Reading a nanobody interface with a cyanobacterial anti-sigma factor antagonist

Our target is an anti-sigma factor antagonist from Cyanophyceae: MSINVKLLELSGILDGVRGNELRREVSDILANGADILLLDMKEVKFIDSSGLGALVSAMQMARNANTKLFVCSISDQVRMLFELTKMDRIFQTFADQDEFNRQVLATQ

Our starting binder is a nanobody of 125 residues: QVQLQESGGGLVQAGGSLRLSCTTSGFTSGIRSVSWFRQAPGEEREFVGAIRRSGGTTYYADSVKGRFTISRDNAKNTFYLQMNSLKTEDTAVYYCAALARIGDFPGGKLGYYYWGQGTQVTVSS

Computed backbone of the complex, before any changes:
Amino acid sequence: MSINVKLLELSGILDGVRGNELRREVSDILANGADILLLDMKEVKFIDSSGLGALVSAMQMARNANTKLFVCSISDQVRMLFELTKMDRIFQTFADQDEFNRQVLATQ
Amino acid sequence: QVQLQESGGGLVQAGGSLRLSCTTSGFTSGIRSVSWFRQAPGEEREFVGAIRRSGGTTYYADSVKGRFTISRDNAKNTFYLQMNSLKTEDTAVYYCAALARIGDFPGGKLGYYYWGQGTQVTVSS
Repeated sequence: MSINVKLLELSGILDGVRGNELRREVSDILANGADILLLDMKEVKFIDSSGLGALVSAMQMARNANTKLFVCSISDQVRMLFELTKMDRIFQTFADQDEFNRQVLATQ
Repeated sequence: QVQLQESGGGLVQAGGSLRLSCTTSGFTSGIRSVSWFRQAPGEEREFVGAIRRSGGTTYYADSVKGRFTISRDNAKNTFYLQMNSLKTEDTAVYYCAALARIGDFPGGKLGYYYWGQGTQVTVSS
């Protein structure tokens, strides 16, 4: 049984502009149907408050579509931001794509 | 855009060897990694091993480490799973899966997992 898994490899600065592009891409993915959406943040250098809002919007959109959303490869700086804003209670995170593959794809 | 077909499965005695192939077609230049999974009846799918396209780095589940080897032949767009010292508990349907980059968007890149149909491996005692 194959599952529909989409991966978004984010890069650069996640601000208001990039956040709007993320919302649009997530909306498009969900409209086409996805079982799992993985956000890889390995190349994300900085997130401002607008960017964080976009991540929250993505999670809400995924929940509304019954799509599981996961995050991986967050930096120590982003992890601290997640803890300070309680986003660590909302997002399930993995160290990298390999851990996601072993833990999530294997149990499907 | 990417199609995968496993082959090489069959019946083999415990202690024997078998080589599975995962032949890729379509947009194969986008493939970033290939992974092998297996699933026995009534059990959850289990990770077996993977090979990354960049650098060719391989890694394996503890249950198969030292017995299984993953390799590739770029000329044939084919990935291999060499299975040695087979045990009855290796009996399963084996699947290959490819992670492929299928496009770009302004904030990043889009990837997708493609799956083969599976090939049966049966190890008799």

The site is a target strand beginning at Val5, with helices on either side. The binder's CDR3 pairs with this strand, backbone to backbone, and reaches the helix carrying target Glu25 and Ile29. CDR2 and the framework meet the helix carrying target Asp98, Asn101 and Leu105. Numbering is sequential along each chain and follows no antibody scheme.

Every structure here is computed, and every binding effect is predicted from those structures rather than measured. Each variant is built on, and compared with, the best design so far, which we call the reference.

Here's what Y113F does to this binder: it sharply lowers predicted affinity. In CDR3, Tyr113 pairs with the backbone of target Val5, rests against Val5, Asn101 and Leu105, and hydrogen-bonds to Asn101. Phenylalanine lacks only the hydroxyl, yet the variant cannot be placed reliably on the target. That suggests the hydroxyl helps anchor the loop.

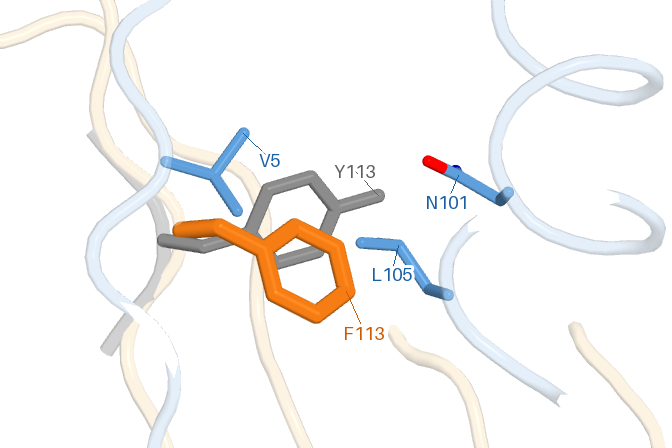
Y113F, with the old side chain in gray, the new one in orange, and target Val5, Asn101 and Leu105 in blue. Here and below, any dashes link polar atoms that lie close in one sampled model; the description keeps to bonds found in a majority of the models.

For P106F, predicted affinity is compromised. Pro106, in CDR3, lies against target Glu21. With phenylalanine there is no dependable pose, so we can only suspect that the large ring fits this part of the loop poorly.

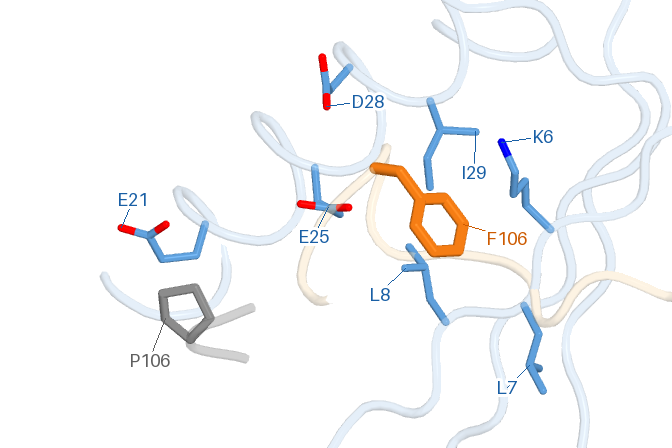
P106F laid onto the reference pose, near target Glu21, Glu25, Asp28 and Ile29.

The L99V+Y113Q variant is predicted to engage the target far less strongly than the reference does. Valine shortens the CDR3 side chain that touches target Leu7, while glutamine removes the ring lying against target Val5 and Leu105. Lost hydrophobic packing is a plausible cause, but no trustworthy pose emerges, and we cannot apportion the loss.

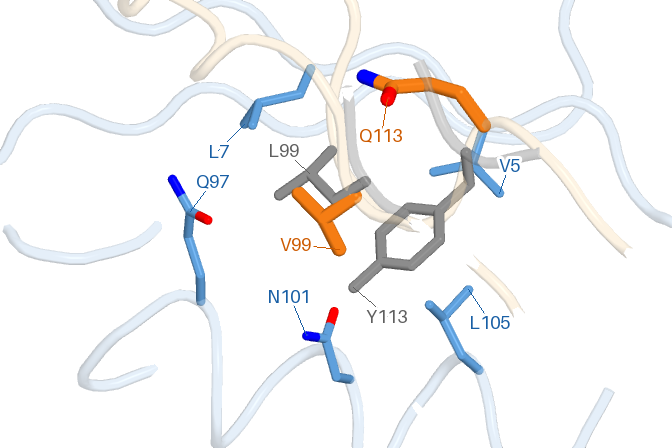
L99V+Y113Q laid onto the reference pose, with target Val5, Leu7, Asn101 and Leu105.

Our model estimates that Y59N greatly boosts binding. In CDR2, Tyr59 both presses against target Asp98 and hydrogen-bonds to it. Asparagine keeps the bond without the bulk, and perhaps a small polar group is a better neighbor for that carboxylate. This variant becomes the reference.

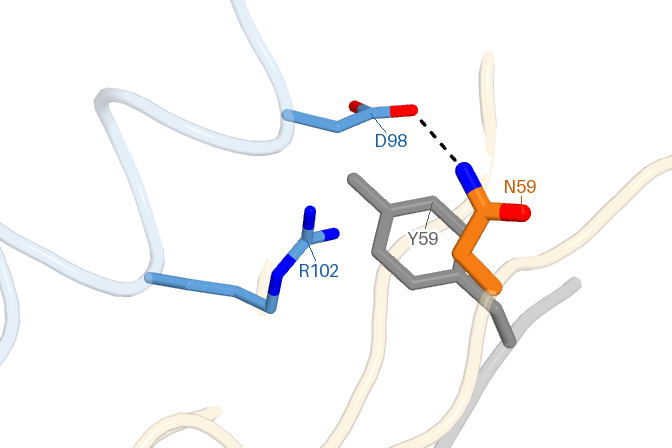
Y59N beside target Asp98 and Arg102.

We evaluate R52H+F105Y, which helps predicted binding considerably. In CDR2, Arg52 has a salt bridge to target Asp98, and histidine replaces it with a hydrogen bond and close packing. Binder Phe47 now touches Asp98 too. In CDR3, Tyr105 keeps phenylalanine's contacts with target Leu8 and Glu25, adds Asp28 and Ile29, and hydrogen-bonds to Asp28. Either mutation could supply the gain, and both are carried forward.

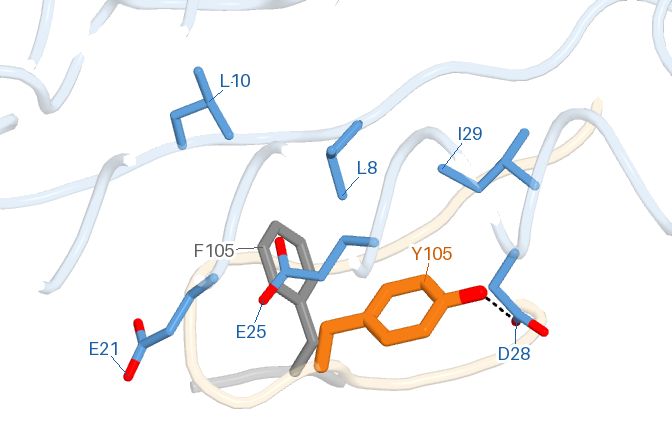
F105Y among target Leu8, Glu25, Asp28 and Ile29.

What is modeled next is G111Y, and it appears to enhance binding. Gly111, in CDR3, offers only a backbone hydrogen bond to target Leu7. Tyrosine preserves it, lays a ring over target Leu7 and Glu9, and hydrogen-bonds to Glu9. Binder Arg32 also gains contacts with target Leu7, Asp40 and Gln97, so some of the benefit may be indirect. Tyr111 joins the reference.

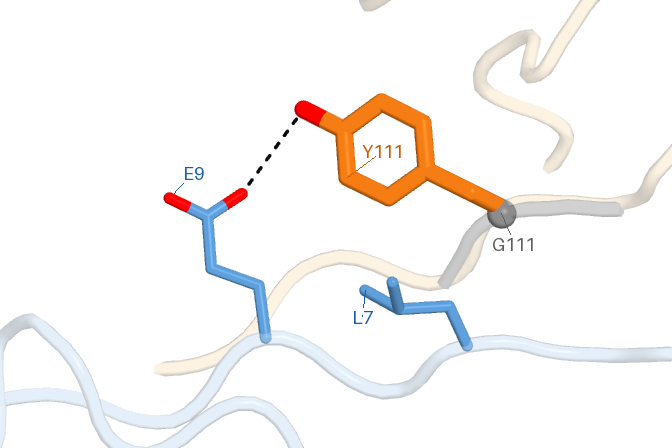
G111Y with target Leu7 and Glu9.

Here's what H52S does: it lowers predicted affinity. Binder His52 hydrogen-bonds to target Asp98, whereas serine makes no lasting contact. It is probably too short to reach.

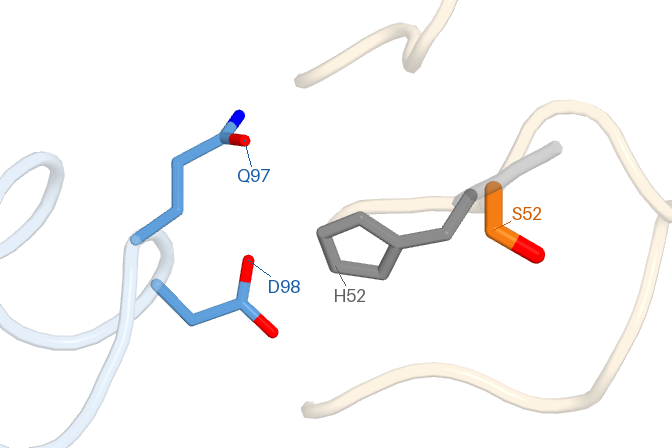
H52S near target Gln97 and Asp98.

For A50K, predicted affinity is severely compromised. Ala50, in CDR2, only grazes target Asp98, and lysine forms a salt bridge with it. But binder Arg32 loses its contacts with target Leu7, Asp40 and Gln97. Accommodating the long side chain may cost more than the new charge pair returns.

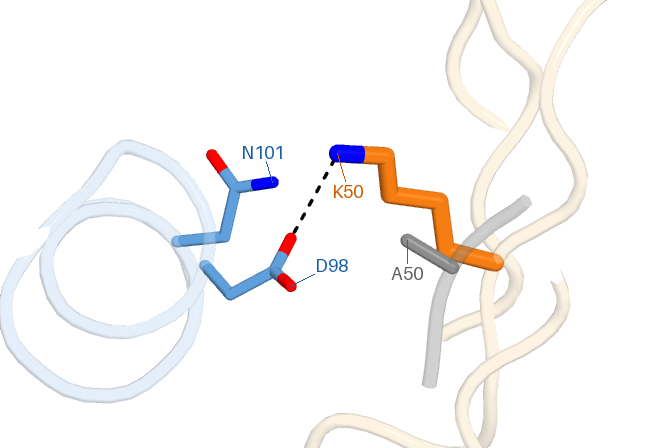
A50K with target Asp98 and Asn101.

The L110G variant is expected to engage the target much more weakly than the reference does. Leu110, in CDR3, nestles against target Leu8 and Ile29, while glycine merely brushes the strand. New contacts elsewhere, with target Met1 and Asp98, apparently cannot make up for uncovering that hydrophobic patch.

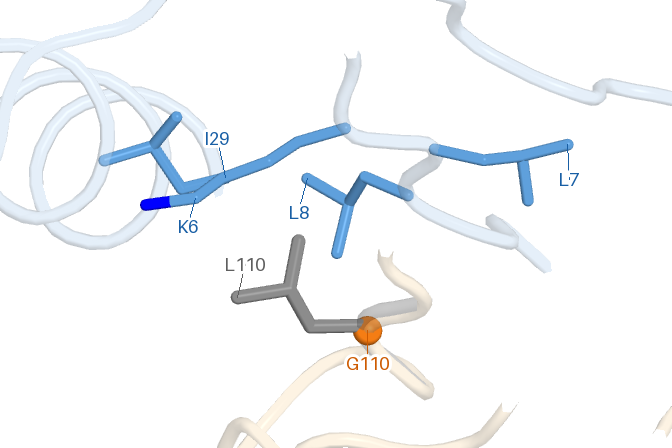
L110G with target Lys6, Leu7, Leu8 and Ile29.

Our model estimates that A50V+Y105R diminishes binding. Binder Val50, like alanine, hardly reaches target Asp98, and binder Phe47 loses its contact there. The new Arg105 forms salt bridges with target Glu25 and Asp28 but gives up tyrosine's packing against Leu8 and Ile29. That looks like a poor trade, although valine may share the blame.

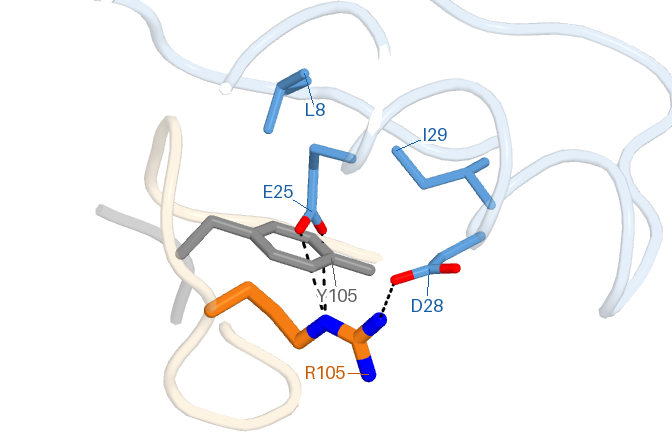
Y105R among target Leu8, Glu25, Asp28 and Ile29.

We evaluate L99K+Y111G, which badly hurts predicted binding. Both original side chains touch target Leu7. One mutation brings a charge to that nonpolar spot, and the other strips away the ring and its hydrogen bond to target Glu9. Either could matter, but the variant has no reliable pose to tell us.

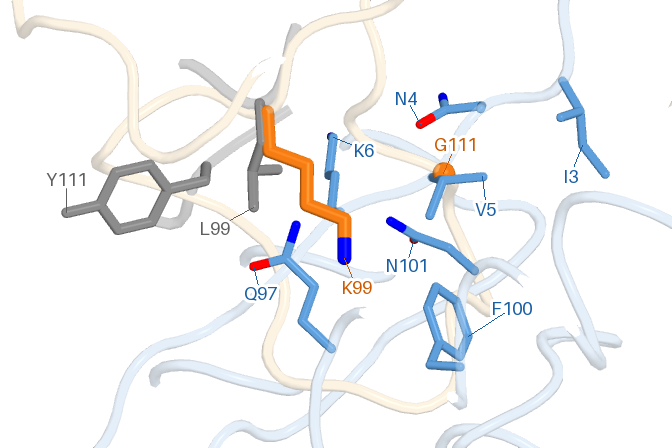
L99K+Y111G laid onto the reference pose, with target Val5, Lys6, Gln97, Phe100 and Asn101.

What is modeled here is K109R+Y111T, and it appears to impair binding greatly. In CDR3, Arg109 keeps lysine's backbone bond to target Glu9 and adds packing and a salt bridge. Thr111 still bonds to the backbone of target Leu7, but tyrosine's side-chain contacts with Leu7 and Glu9 are gone. Binder Arg32 also lets go of target Leu7, Asp40 and Gln97. The missing ring is the likelier cause, though it is not isolated here.

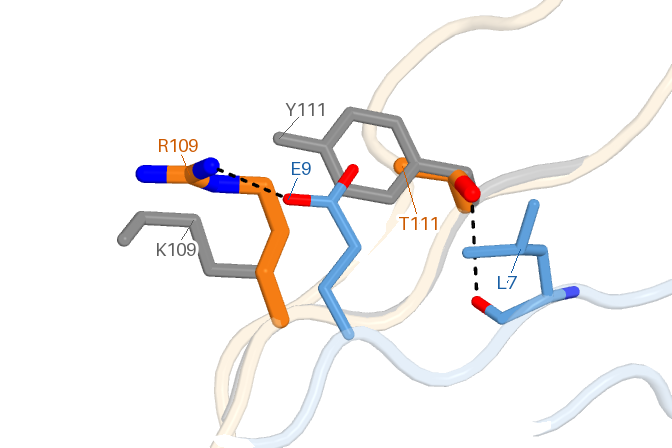
K109R+Y111T with target Leu7 and Glu9.

Here's what R32Y+I102Q does: it reduces predicted affinity. Arg32, in CDR1, touches target Leu7, forms salt bridges with Glu9 and Asp40, and hydrogen-bonds to Gln97. Tyrosine instead bonds to target Lys42 and leans on Gln97. In CDR3, position 102 scarcely meets target Lys6 with either side chain, and Tyr112 loses contact with target Asn4. The lost salt bridges offer a reasonable explanation, but the result belongs to the pair.

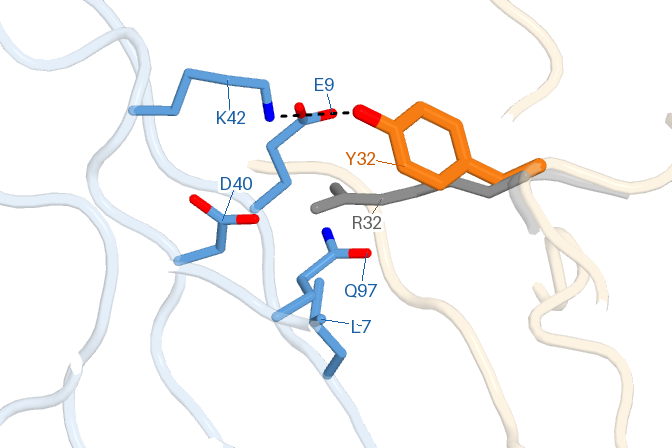
R32Y among target Leu7, Glu9, Asp40, Lys42 and Gln97.

For P106D+K109R, predicted affinity is essentially unaltered. Binder Pro106 by now only skims target Glu21 and Glu25, and aspartate puts a like charge near Glu21. Binder Arg109 keeps the backbone bond to target Glu9, this time without a salt bridge, while Tyr111 loses its hydrogen bond there. These changes look unfavorable, and the contacts don't explain why they are tolerated.

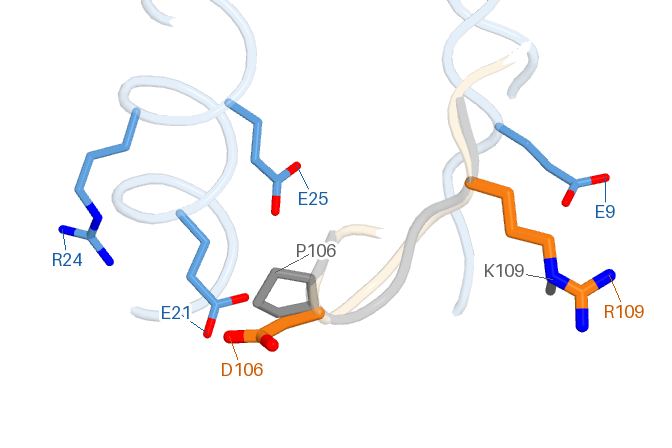
P106D+K109R with target Glu9, Glu21, Arg24 and Glu25.

The G107E variant is predicted to engage the target about as strongly as the reference does. Gly107, in CDR3, bonds through its backbone to target Ser11. Glutamate gives that up, settles against target Arg18 and approaches the like-charged Glu21, while binder Arg45 picks up target Met1. Gains and losses may cancel, and we keep glycine.

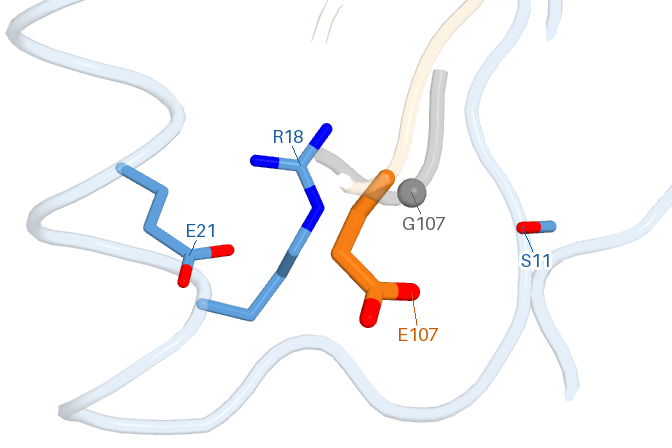
G107E near target Ser11, Arg18 and Glu21.

Our model estimates that L110P strongly diminishes binding. Proline still touches target Ile29, but exchanges Leu8 for Lys6. Binder Tyr105 also loses its hold on target Glu25, Asp28 and Ile29. Proline's constrained backbone suits a strand poorly and may distort the surrounding loop.

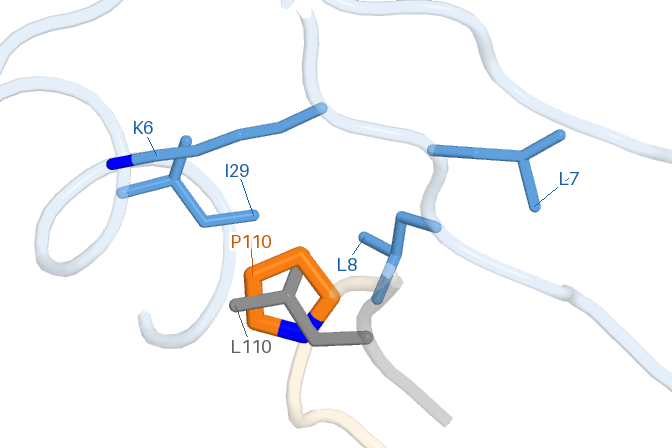
L110P with target Lys6, Leu7, Leu8 and Ile29.

We evaluate H52S+T58Y, which hurts predicted binding severely. His52 and Thr58, both in CDR2, each hydrogen-bond to target Asp98, and neither replacement holds a stable contact. Framework residues Phe37, Arg45 and Phe47 lose some packing, although binder Asn59 gains a bond to target Arg102. The drop exceeds that for H52S alone, so T58Y seems to add harm in this setting.

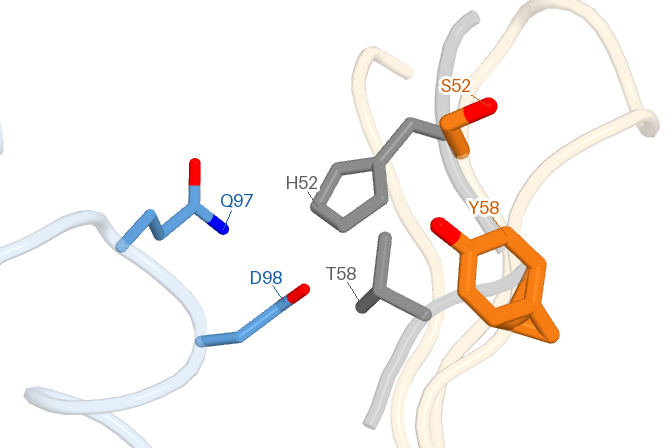
H52S+T58Y near target Gln97 and Asp98.

What is modeled in this case is K109L+Y111V, and it appears to impair binding substantially. In the reference, these positions pair with the backbone of target Glu9 and Leu7. The replacements could do so in principle, yet no convincing pose results. Suspicion again falls on the lost tyrosine, without clearing leucine.

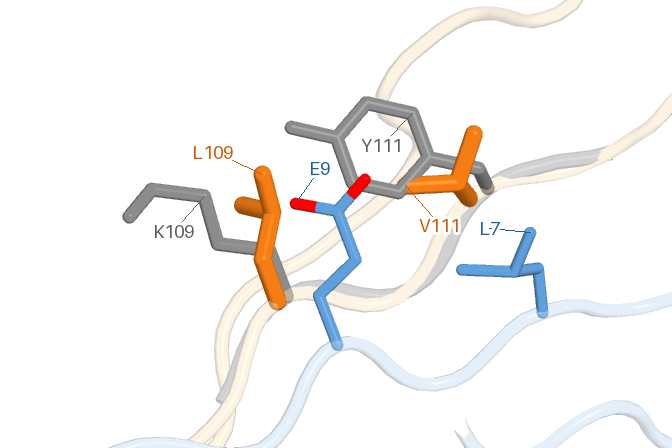
K109L+Y111V with target Leu7 and Glu9.

Here's what Y112H does: it leaves predicted affinity about the same. Tyr112, in CDR3, lies against target Asn4 and Lys6. Histidine keeps both contacts and adds hydrogen bonds to target Lys6 and the backbone of Val5. The extra bonds bring no clear gain, perhaps because they replace bonds to water, and tyrosine stays.

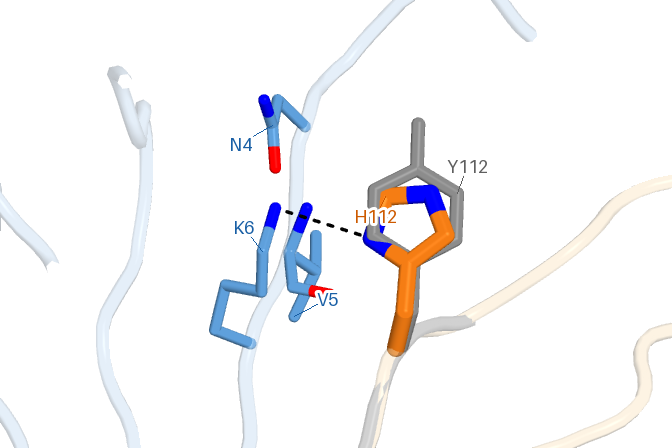
Y112H with target Asn4, Val5 and Lys6.

The best design overall carries R52H+Y59N+F105Y+G111Y. Its interface is modeled with confidence, and it is predicted to bind far better than the start.

Here is its sequence: QVQLQESGGGLVQAGGSLRLSCTTSGFTSGIRSVSWFRQAPGEEREFVGAIHRSGGTTNYADSVKGRFTISRDNAKNTFYLQMNSLKTEDTAVYYCAALARIGDYPGGKLYYYYWGQGTQVTVSS

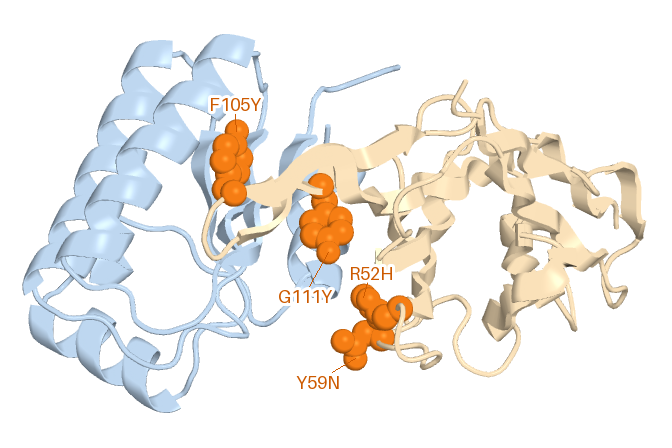
The final complex, with the target in pale blue, the binder in pale orange, and the side chains changed by R52H+Y59N+F105Y+G111Y as orange spheres.

So what does this target want? The predictions favor a CDR3 that pairs with the target strand through binder positions 109, 111 and 113, and covers the nonpolar surface around it. They favor leucine at 110 against target Leu8 and Ile29, and probably leucine at 99 against target Leu7. At binder positions 105, 111 and 113 they favor tyrosine, which combines packing with hydrogen bonds to target Asp28, Glu9 and Asn101, respectively.

Around target Asp98, the preference is for modest polar side chains on the binder: His52, Thr58 and Asn59, with a small alanine at 50. Binder Arg32 appears well matched to target Glu9 and Asp40, while framework Phe37 and Phe47 cover the helix bearing target Asn101. Binder positions 107 and 112 show some latitude.

The predictions argue against glycine or proline at binder position 110, phenylalanine at 106 or 113, serine at 52 and lysine at 50. They also caution against buying a salt bridge at the price of established contacts, especially the packing around target Leu7, Leu8 and Ile29.